Mutating an antibody Fv against acyl carrier protein

The target is acyl carrier protein from Nostocaceae: MTQQDIFNTVQAVVAKELANEQQKITLDANLIQDLGADYLDLIAMFQTLEDTFNTKIPHREAKQLVTVQQIVNYINQKVFI

The starting Fv, numbered sequentially along each chain: VH: EVQLQESGPSLVKPSQTLSLTCSVTGDSVTSAFWSWIRKFPGNKLEYMGYISHTGSTYYHPSLKSRISITRDTSKNQYYLQLNSVTTEDTATYYCASLQKGVWGAGTTVTVSS VL: DIVLTQSPATLSVTPGDSVSLSCRASQSIDNNLHWYQQKSHESPRLLIKYASQLMSGIPSRFSGSGSGTDFTLSINSVETEDFGMYFCQQSFNSPTTFGGGTKLEIK

Folding the sequences together gives this model.
């Protein structure tokens, strides 16, 4: 799975979980400020990401991931498929 | 310790189907992404595809019309099937988990009349 | 497809020499470049992921650098067990591709 595939997959998960149009979900997008996520949205989104990529995203680390770029980088580093 | 072992024929005739098995020990075939990678004569490596922890597959675009990757969770094995082979499919075939950094020893398959 | 060009094709050295192997990508791949070693009659072994991240259990004499299109694998003071093939791989765009390899051999 390449970085482009990871971004496309993250974009689809974020669009679904945060009820946003996929084109608004850029790498620079802030999950809360730009995409309107609340705490429950973030929990559901990270659970979906864990299942999708077969990896753990501990809550402590998930709290550091505030932009789409940060999520893509984190997953790219962890899942090296 | 995770170990992978390829098995299958060493000689296949053109137009036939190449079928290989990867036996996984030390981990479940449902716990990771499992890949097939081949090395051609002349040391060129090609990533062929994977089967995910859920059974979803990815295939290299040049192969997707004739490749299939499947698994059997009860035998803890996953499989490569490559249809309509030609002499250009002669290679050493590896099963691997890139996530775990684990590769099988490889099996050499010659496609020849 | 992203083409990875490795140079030189063959590098002949004496144990104790320090060497650099080049991998160049046909377009920017950021840091999505990985290095493998393959010794005779063995499977490939991942040395470095994401240009510069040394894998656990790999000796510290191995290091990686670069980003974008120009990447280097360095071996400080080559040991006899280091002889073999070295491949780069990109994971930026599908399909993932490998370089043609550099053979590191004894002089």
């Amino acid at each position: 799975m390449t970085q482009q595939d990871i971004f496309n997959t993250v974009q689809a998960v974020v669009a679904k979980e945060l009820a946003n149009e996929q084109q608004k979900i850029t790498l620079d997008a802030n999950l809360i400020q730009d995409l309107g996520a609340d705490y429950l949205d973030l929990i559901a989104m990270f659970q979906t990401l864990e299942d999708t990529f077969n990896t753990k995203i501990p809550h402590r680390e998930a709290k550091q991931l505030v932009t789409v770029q940060q999520i893509v980088n984190y997953i790219n580093q962890k899942v090296f498929i | 310790e995770v170990q992978l072992q390829e098995s299958g024929p060493s000689l296949v005739k053109p137009s036939q189907t190449l079928s290989l098995t990867c036996s996984v020990t030390g981990d479940s075939v449902t716990s990771a992404f499992w890949s097939w990678i081949r090395k051609f004569p002349g040391n060129k490596l090609e990533y062929m595809g994977y089967i995910s922890h859920t059974g979803s597959t990815y295939y290299h675009p040049s192969l997707k019309s004739r490749i299939s990757i499947t698994r059997d969770t009860s035998k803890n094995q996953y499989y490569l099937q490559l249809n309509s082979v030609t002499t250009e499919d002669t290679a050493t075939y590896y099963c691997a988990s890139l996530q775990k950094g684990v590769w099988g020893a490889g099996t050499t398959v010659t496609v020849s009349s | 497809d992203i083409v990875l060009t490795q140079s030189p094709a063959t590098l002949s050295v004496t144990p104790g020499d320090s060497v650099s192997l080049s991998c160049r990508a046909s377009q920017s791949i950021d840091n999505n470049l990985h290095w493998y070693q393959q010794k005779s009659h063995e499977s490939p072994r991942l040395l470095i992921k994401y240009a510069s991240q040394l894998m656990s259990g790999i000796p510290s004499r191995f290091s990686g650098s670069g980003s974008g299109t120009d990447f280097t694998l360095s071996i400080n003071s080559v040991e006899t067990e280091d002889f073999g093939m070295y491949f780069c791989q990109q994971s930026f765009n599908s399909p993932t591709t490998f370089g043609g390899g550099t053979k590191l051999e004894i002089k």

All structures and binding effects here come from computer prediction, not from laboratory measurement.

Round 1. Problem: What is the expected effect of heavy-chain Q99->L + light-chain S94->E on binding? Solution: It is expected to diminish greatly, and the parent sequence stays. In the parent, Q99 in CDR-H3 makes a backbone hydrogen bond with target F80 and packs against target I81, while S94 in CDR-L3 hydrogen-bonds to target D5. The variant has no reliable pose. Glutamate may repel the acidic D5, but either mutation could be responsible.

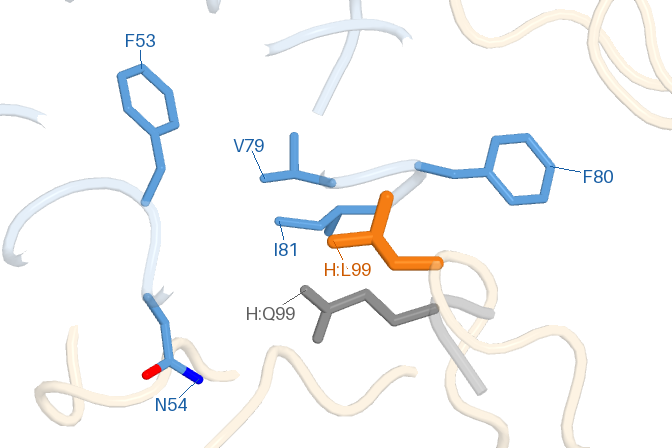
Heavy-chain Q99->L overlaid on the parent's pose near target F80 and I81, with the old side chain gray, the new one orange and target residues blue. Here and below, any dashes link polar atoms that lie close in one sampled model; the description keeps to bonds found in a majority of the models.

Round 2. Problem: Can light-chain H34->W + Y50->T be regarded as beneficial for binding? Solution: No, the pair is predicted to be highly detrimental and is dropped. H34 in CDR-L1 rests against target F80, and Y50 in CDR-L2 hydrogen-bonds to target N76 while packing on N76, Q77 and F80. No dependable complex emerges. Tryptophan may crowd F80, and threonine may be too short to replace the ring.

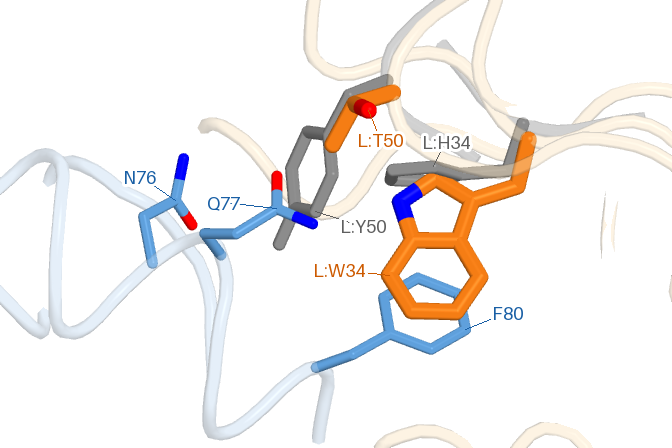
Light-chain H34->W + Y50->T overlaid on the parent's pose near target N76, Q77 and F80.

Round 3. Problem: What happens to affinity with heavy-chain A32->V + light-chain N93->M? Solution: Predicted affinity holds about steady, and the parent sequence is retained. Before and after, position 32 in CDR-H1 only grazes target N54, and position 93 in CDR-L3 only grazes target T2 and Q4, so the added hydrophobic bulk probably finds little to bury. Heavy-chain Q99 loses its bond to target F80 and light-chain N32 its packing on target Q3, without evident cost.

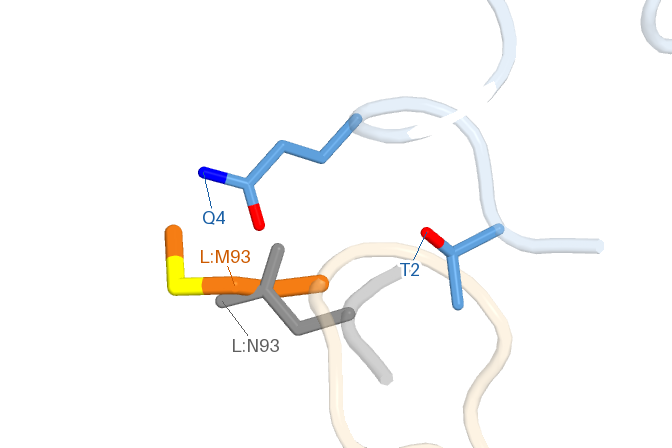
Light-chain N93->M beside target T2 and Q4.

Round 4. Problem: Does light-chain N32->Y + K49->Q weaken the interaction? Solution: Yes, it is predicted to weaken it severely, so neither mutation is kept. N32 in CDR-L1 hydrogen-bonds to target Q3 and N76, bridging two helices, whereas framework K49 merely brushes target Q77. The variant cannot be placed with confidence. A bulky tyrosine may not fit the bridging position, though the lost lysine charge could also matter.

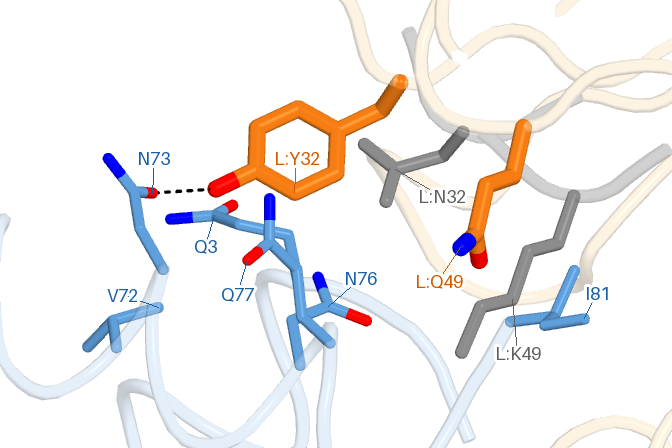
Light-chain N32->Y + K49->Q near target Q3, N76 and Q77.

Round 5. Problem: Does light-chain N32->H reduce affinity for the target? Solution: Yes, predicted affinity falls, and the parent sequence stands. The bridge between target Q3 and N76 is now altered alone, and again no reliable pose results. Histidine can form hydrogen bonds, but its ring probably cannot match the geometry of asparagine's compact amide.

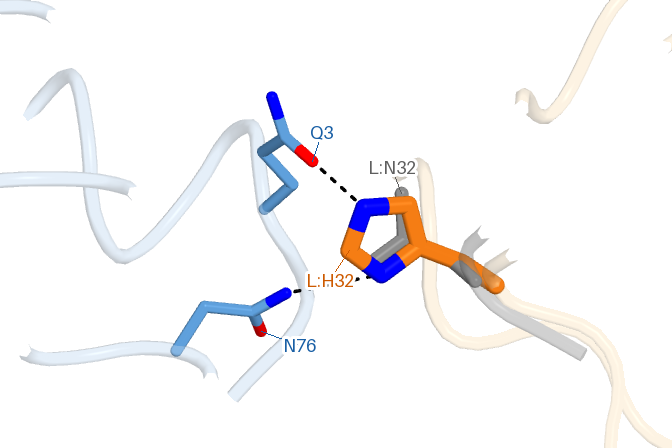
Light-chain N32->H beside target Q3 and N76.

Round 6. Problem: What is the expected effect of heavy-chain F33->S + light-chain N93->S? Solution: Binding is expected to diminish, and the pair is discarded. F33 in CDR-H1 packs against target I81, while N93 is peripheral. The variant's pose is uncertain. Losing a large nonpolar surface beside isoleucine is the likelier cause, although it is not tested alone.

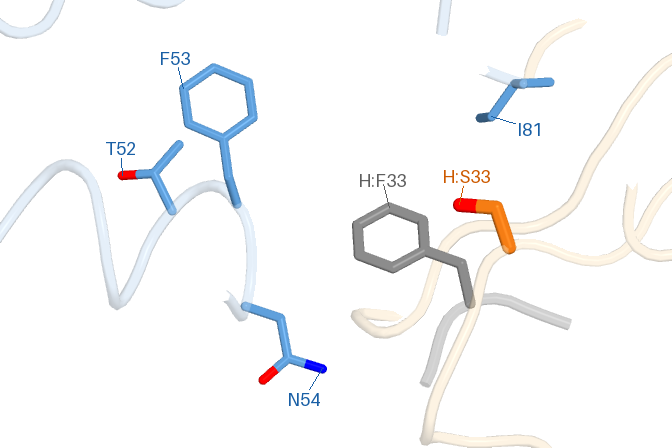
Heavy-chain F33->S near target F53, N54 and I81.

Round 7. Problem: Can light-chain S94->Y be regarded as beneficial? Solution: No, it is predicted to be very harmful, and serine stays. Serine's hydroxyl bonds to target D5 from close to the CDR-L3 backbone. Tyrosine carries its hydroxyl much farther out and yields no trustworthy pose, suggesting that size matters here as well as hydrogen bonding.

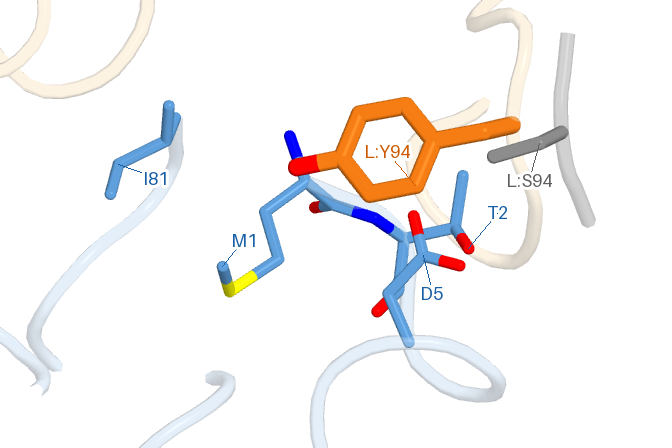
Light-chain S94->Y overlaid on the parent's pose near target T2 and D5.

Round 8. Problem: What happens to affinity with heavy-chain L98->Y + light-chain Y50->H? Solution: Predicted affinity rises, and this becomes the parent sequence. In CDR-H3, L98 packs on target F80 and I81, whereas Y98 packs only on F80. H50 preserves tyrosine's bond to the target N76 backbone and its packing on Q77, but gives up the other N76 contacts and the packing on F80. Heavy-chain Q99 also loses its bond to F80. These thinner contacts do not explain the gain.

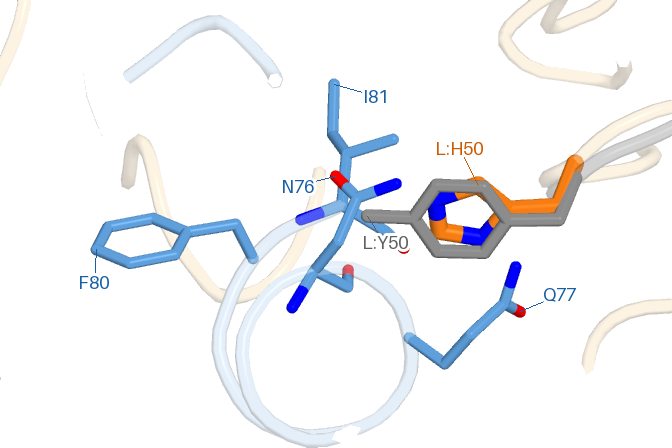
Light-chain Y50->H near target N76, Q77 and F80.

Round 9. Problem: Does heavy-chain F33->H + light-chain N32->G weaken the interaction? Solution: Yes, a large weakening is predicted, and the parent sequence is unchanged. F33 now packs on target M1, and N32 still links target Q3 and N76. No convincing pose is found. Histidine puts a polar ring beside methionine and glycine removes the bridging amide, so both are plausible causes.

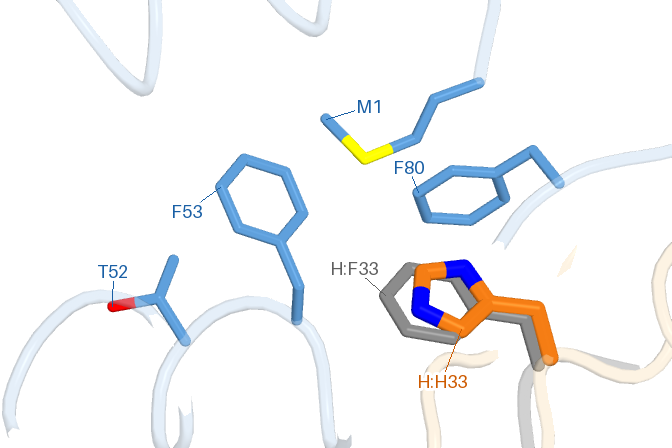
Heavy-chain F33->H overlaid on the parent's pose near target M1 and F80.

Round 10. Problem: Does heavy-chain Y50->W + Y98->E reduce affinity? Solution: No, predicted affinity stays about the same, and the pair is not adopted. Tryptophan in CDR-H2 packs on target M1 as tyrosine does, and E98 takes over the contact with target F80, perhaps through its methylene groups. Light-chain N93 gains packing on target Q4. The mutations may each be neutral or may offset one another.

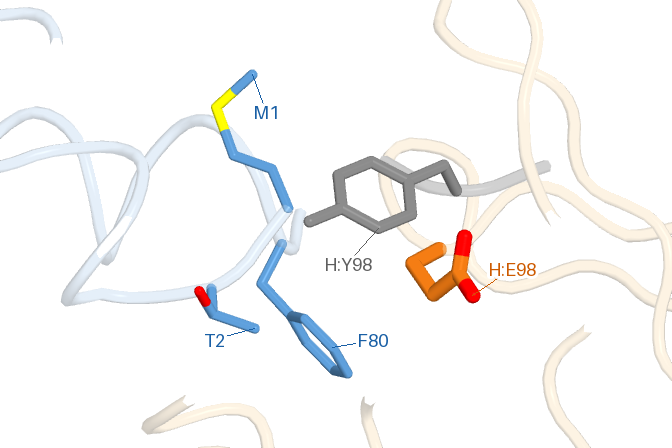
Heavy-chain Y98->E near target M1, T2 and F80.

Round 11. Problem: What is the expected effect of light-chain D30->E + F92->N? Solution: It is expected to enhance binding, and both mutations enter the parent sequence. D30 in CDR-L1 scarcely reaches target Q3, but glutamate, one carbon longer, hydrogen-bonds to it. In CDR-L3, N92 gives up phenylalanine's packing and backbone bond with Q3 while keeping the backbone bond with target Q4. Light-chain S94 adds bonds to target T2 and Q4, and light-chain H50 gains packing on target N76. This richer polar network may explain the gain, though neither mutation is isolated.

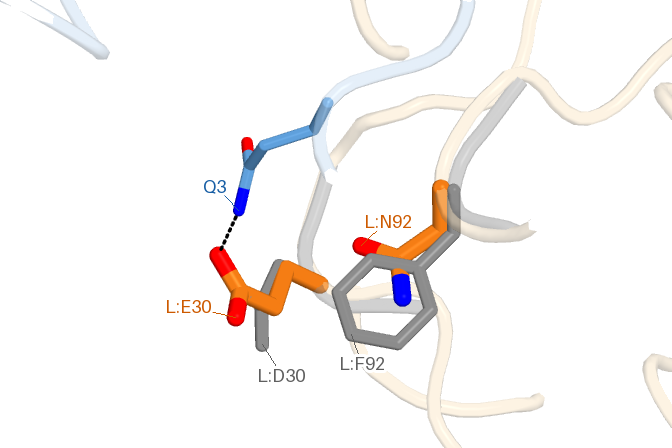
Light-chain D30->E + F92->N beside target Q3.

Round 12. Problem: Can light-chain E30->S + S94->R be regarded as beneficial? Solution: No, a heavy loss of binding is predicted, and the parent sequence is kept. The short S30 loses the bond to target Q3. R94 packs on target D5 and forms a salt bridge with it, but forfeits serine's hydrogen bonds to T2, Q4 and D5. Neither the charge pair nor new packing of heavy-chain Y47 on target I81 appears to compensate.

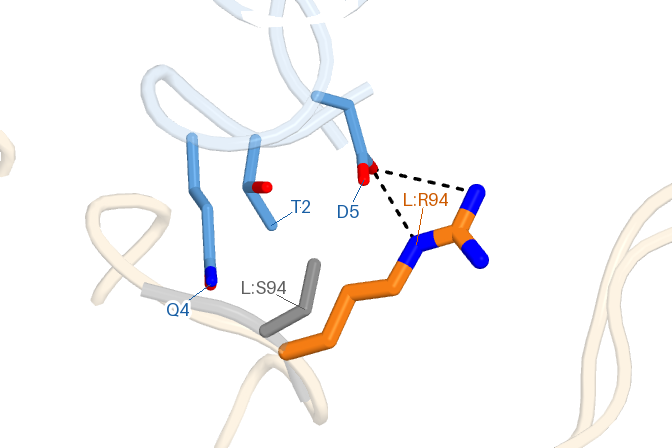
Light-chain S94->R near target T2, Q4 and D5.

Round 13. Problem: What happens to affinity with heavy-chain Y50->W + Y98->L? Solution: Predicted affinity rises, giving a new parent sequence. W50 keeps the packing on target M1. Y98, which in this parent touches target V79, F80 and I81, reverts to a leucine that packs only on F80. The contacts alone do not account for the gain. Leucine may suit this nonpolar patch better than the glutamate paired with W50 in round 10, but the light chain has also changed since then.

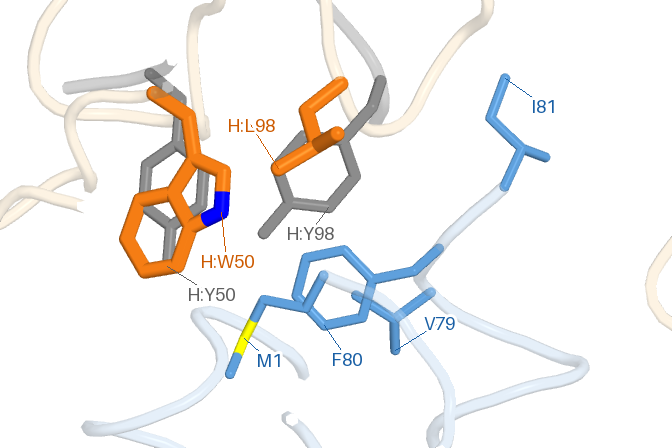
Heavy-chain Y50->W + Y98->L near target M1, V79, F80 and I81.

Round 14. Problem: Does heavy-chain S31->I + light-chain E30->D weaken the interaction? Solution: Yes, the modelled interaction weakens, so both are set aside. Position 31 in CDR-H1 bonds to target N54 through its backbone, which isoleucine preserves. The shorter D30 loses the hydrogen bond to target Q3, the likelier cost, even though light-chain L46 gains packing on target I81.

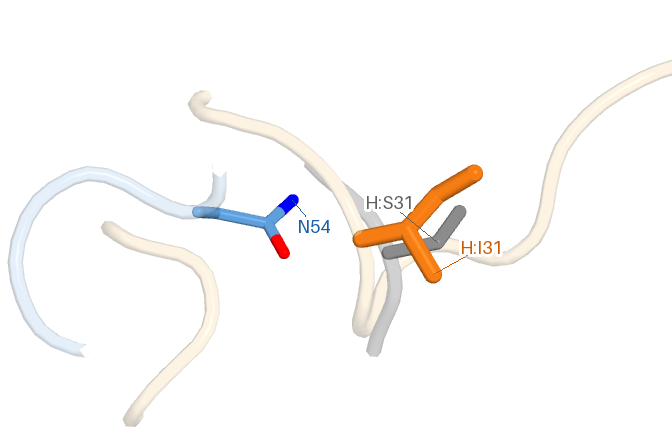
Heavy-chain S31->I beside target N54.

Round 15. Problem: Does heavy-chain F33->I + light-chain Q89->I reduce affinity? Solution: Yes, predicted affinity drops sharply, and the parent sequence remains. F33 packs on target M1 and F80, while isoleucine reaches only M1. Position 89 in CDR-L3 loses a faint contact with target I81, and light-chain H50 stops packing on target N76. Hydrophobicity may not suffice at position 33 without the broad ring, though Q89->I could share the blame.

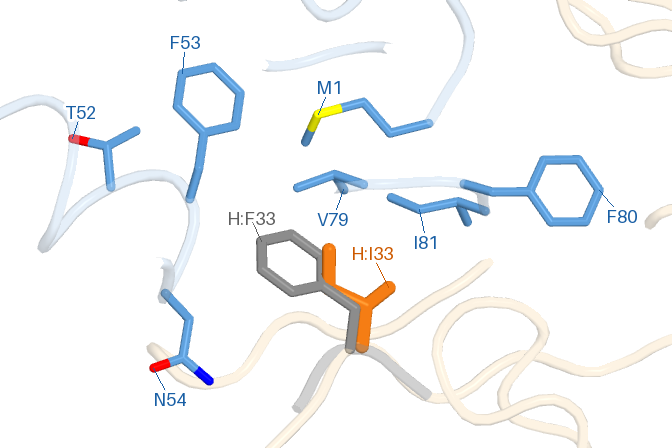
Heavy-chain F33->I near target M1, F80 and I81.

Round 16. Problem: What is the expected effect of light-chain H50->Y + N93->K? Solution: Binding is expected to diminish greatly, and the pair is rejected. Tyrosine adds a hydrogen bond to target N76 but loses histidine's bond to the target F80 backbone. K93, like asparagine, only skims target T2 and Q4, yet neighbouring S94 loses its bond to Q4, while light-chain N32 gains packing on target Q3. Together with round 8, this hints that histidine suits position 50, although lysine's charge may also contribute.

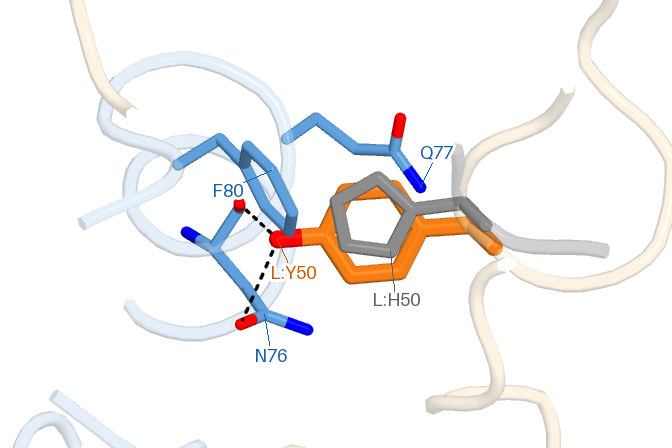
Light-chain H50->Y near target N76, Q77 and F80.

Round 17. Problem: Can light-chain T96->Q be regarded as beneficial? Solution: Yes, it is predicted to be beneficial and is carried forward. T96 in CDR-L3 hardly reaches target T2. The longer glutamine packs on T2 and hydrogen-bonds to the backbone of target I81, linking the two ends of the target chain, which plausibly explains the gain. Light-chain K49 also gains packing on target F80.

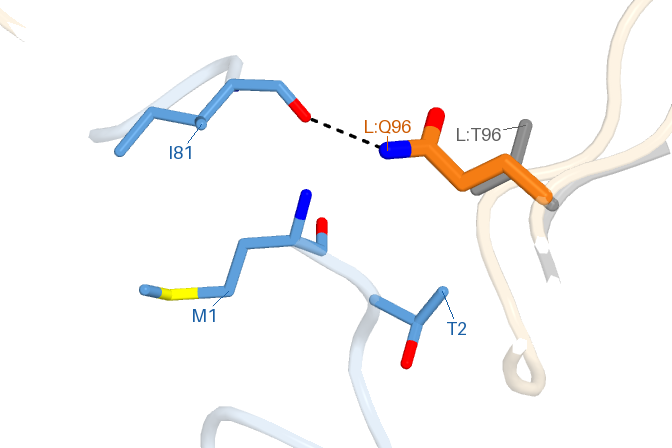
Light-chain T96->Q near target M1, T2 and I81.

The best design is the one from round 17, with a confidently modelled interface and far better predicted binding than the start. It carries heavy-chain Y50->W and light-chain D30->E + Y50->H + F92->N + T96->Q.

Final sequence: VH: EVQLQESGPSLVKPSQTLSLTCSVTGDSVTSAFWSWIRKFPGNKLEYMGWISHTGSTYYHPSLKSRISITRDTSKNQYYLQLNSVTTEDTATYYCASLQKGVWGAGTTVTVSS VL: DIVLTQSPATLSVTPGDSVSLSCRASQSIENNLHWYQQKSHESPRLLIKHASQLMSGIPSRFSGSGSGTDFTLSINSVETEDFGMYFCQQSNNSPQTFGGGTKLEIK

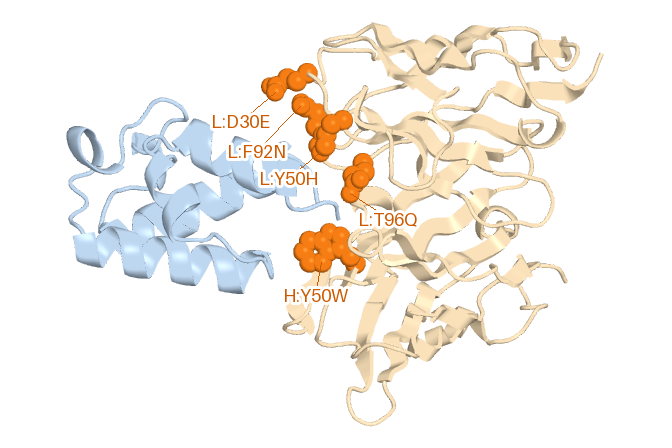
The final complex, with the target pale blue, the binder pale orange and side chains that differ from the start as orange spheres.

The predictions favor a binder that holds both ends of this target. Target M1, F80 and I81 call for nonpolar cover, supplied by heavy-chain F33, W50 and L98, with light-chain H34, L46 and K49 also against F80. Heavy-chain S31 and H53 add bonds to target N54 and D51.

The polar surface favors hydrogen-bonding side chains of the right length. In the light chain, these are E30 reaching target Q3, N32 bridging Q3 and N76, H50 and Q53 along N76 and Q77, a small S94 at T2 and D5, and Q96 between T2 and I81. Light-chain S91 and N92 hold target Q3 and Q4 through backbone bonds.

The predictions argue most directly against histidine at light-chain 32 and tyrosine at light-chain 94. Paired mutations also caution against other replacements at those sites, even one that forms a salt bridge, and against shortening light-chain E30 or replacing heavy-chain F33.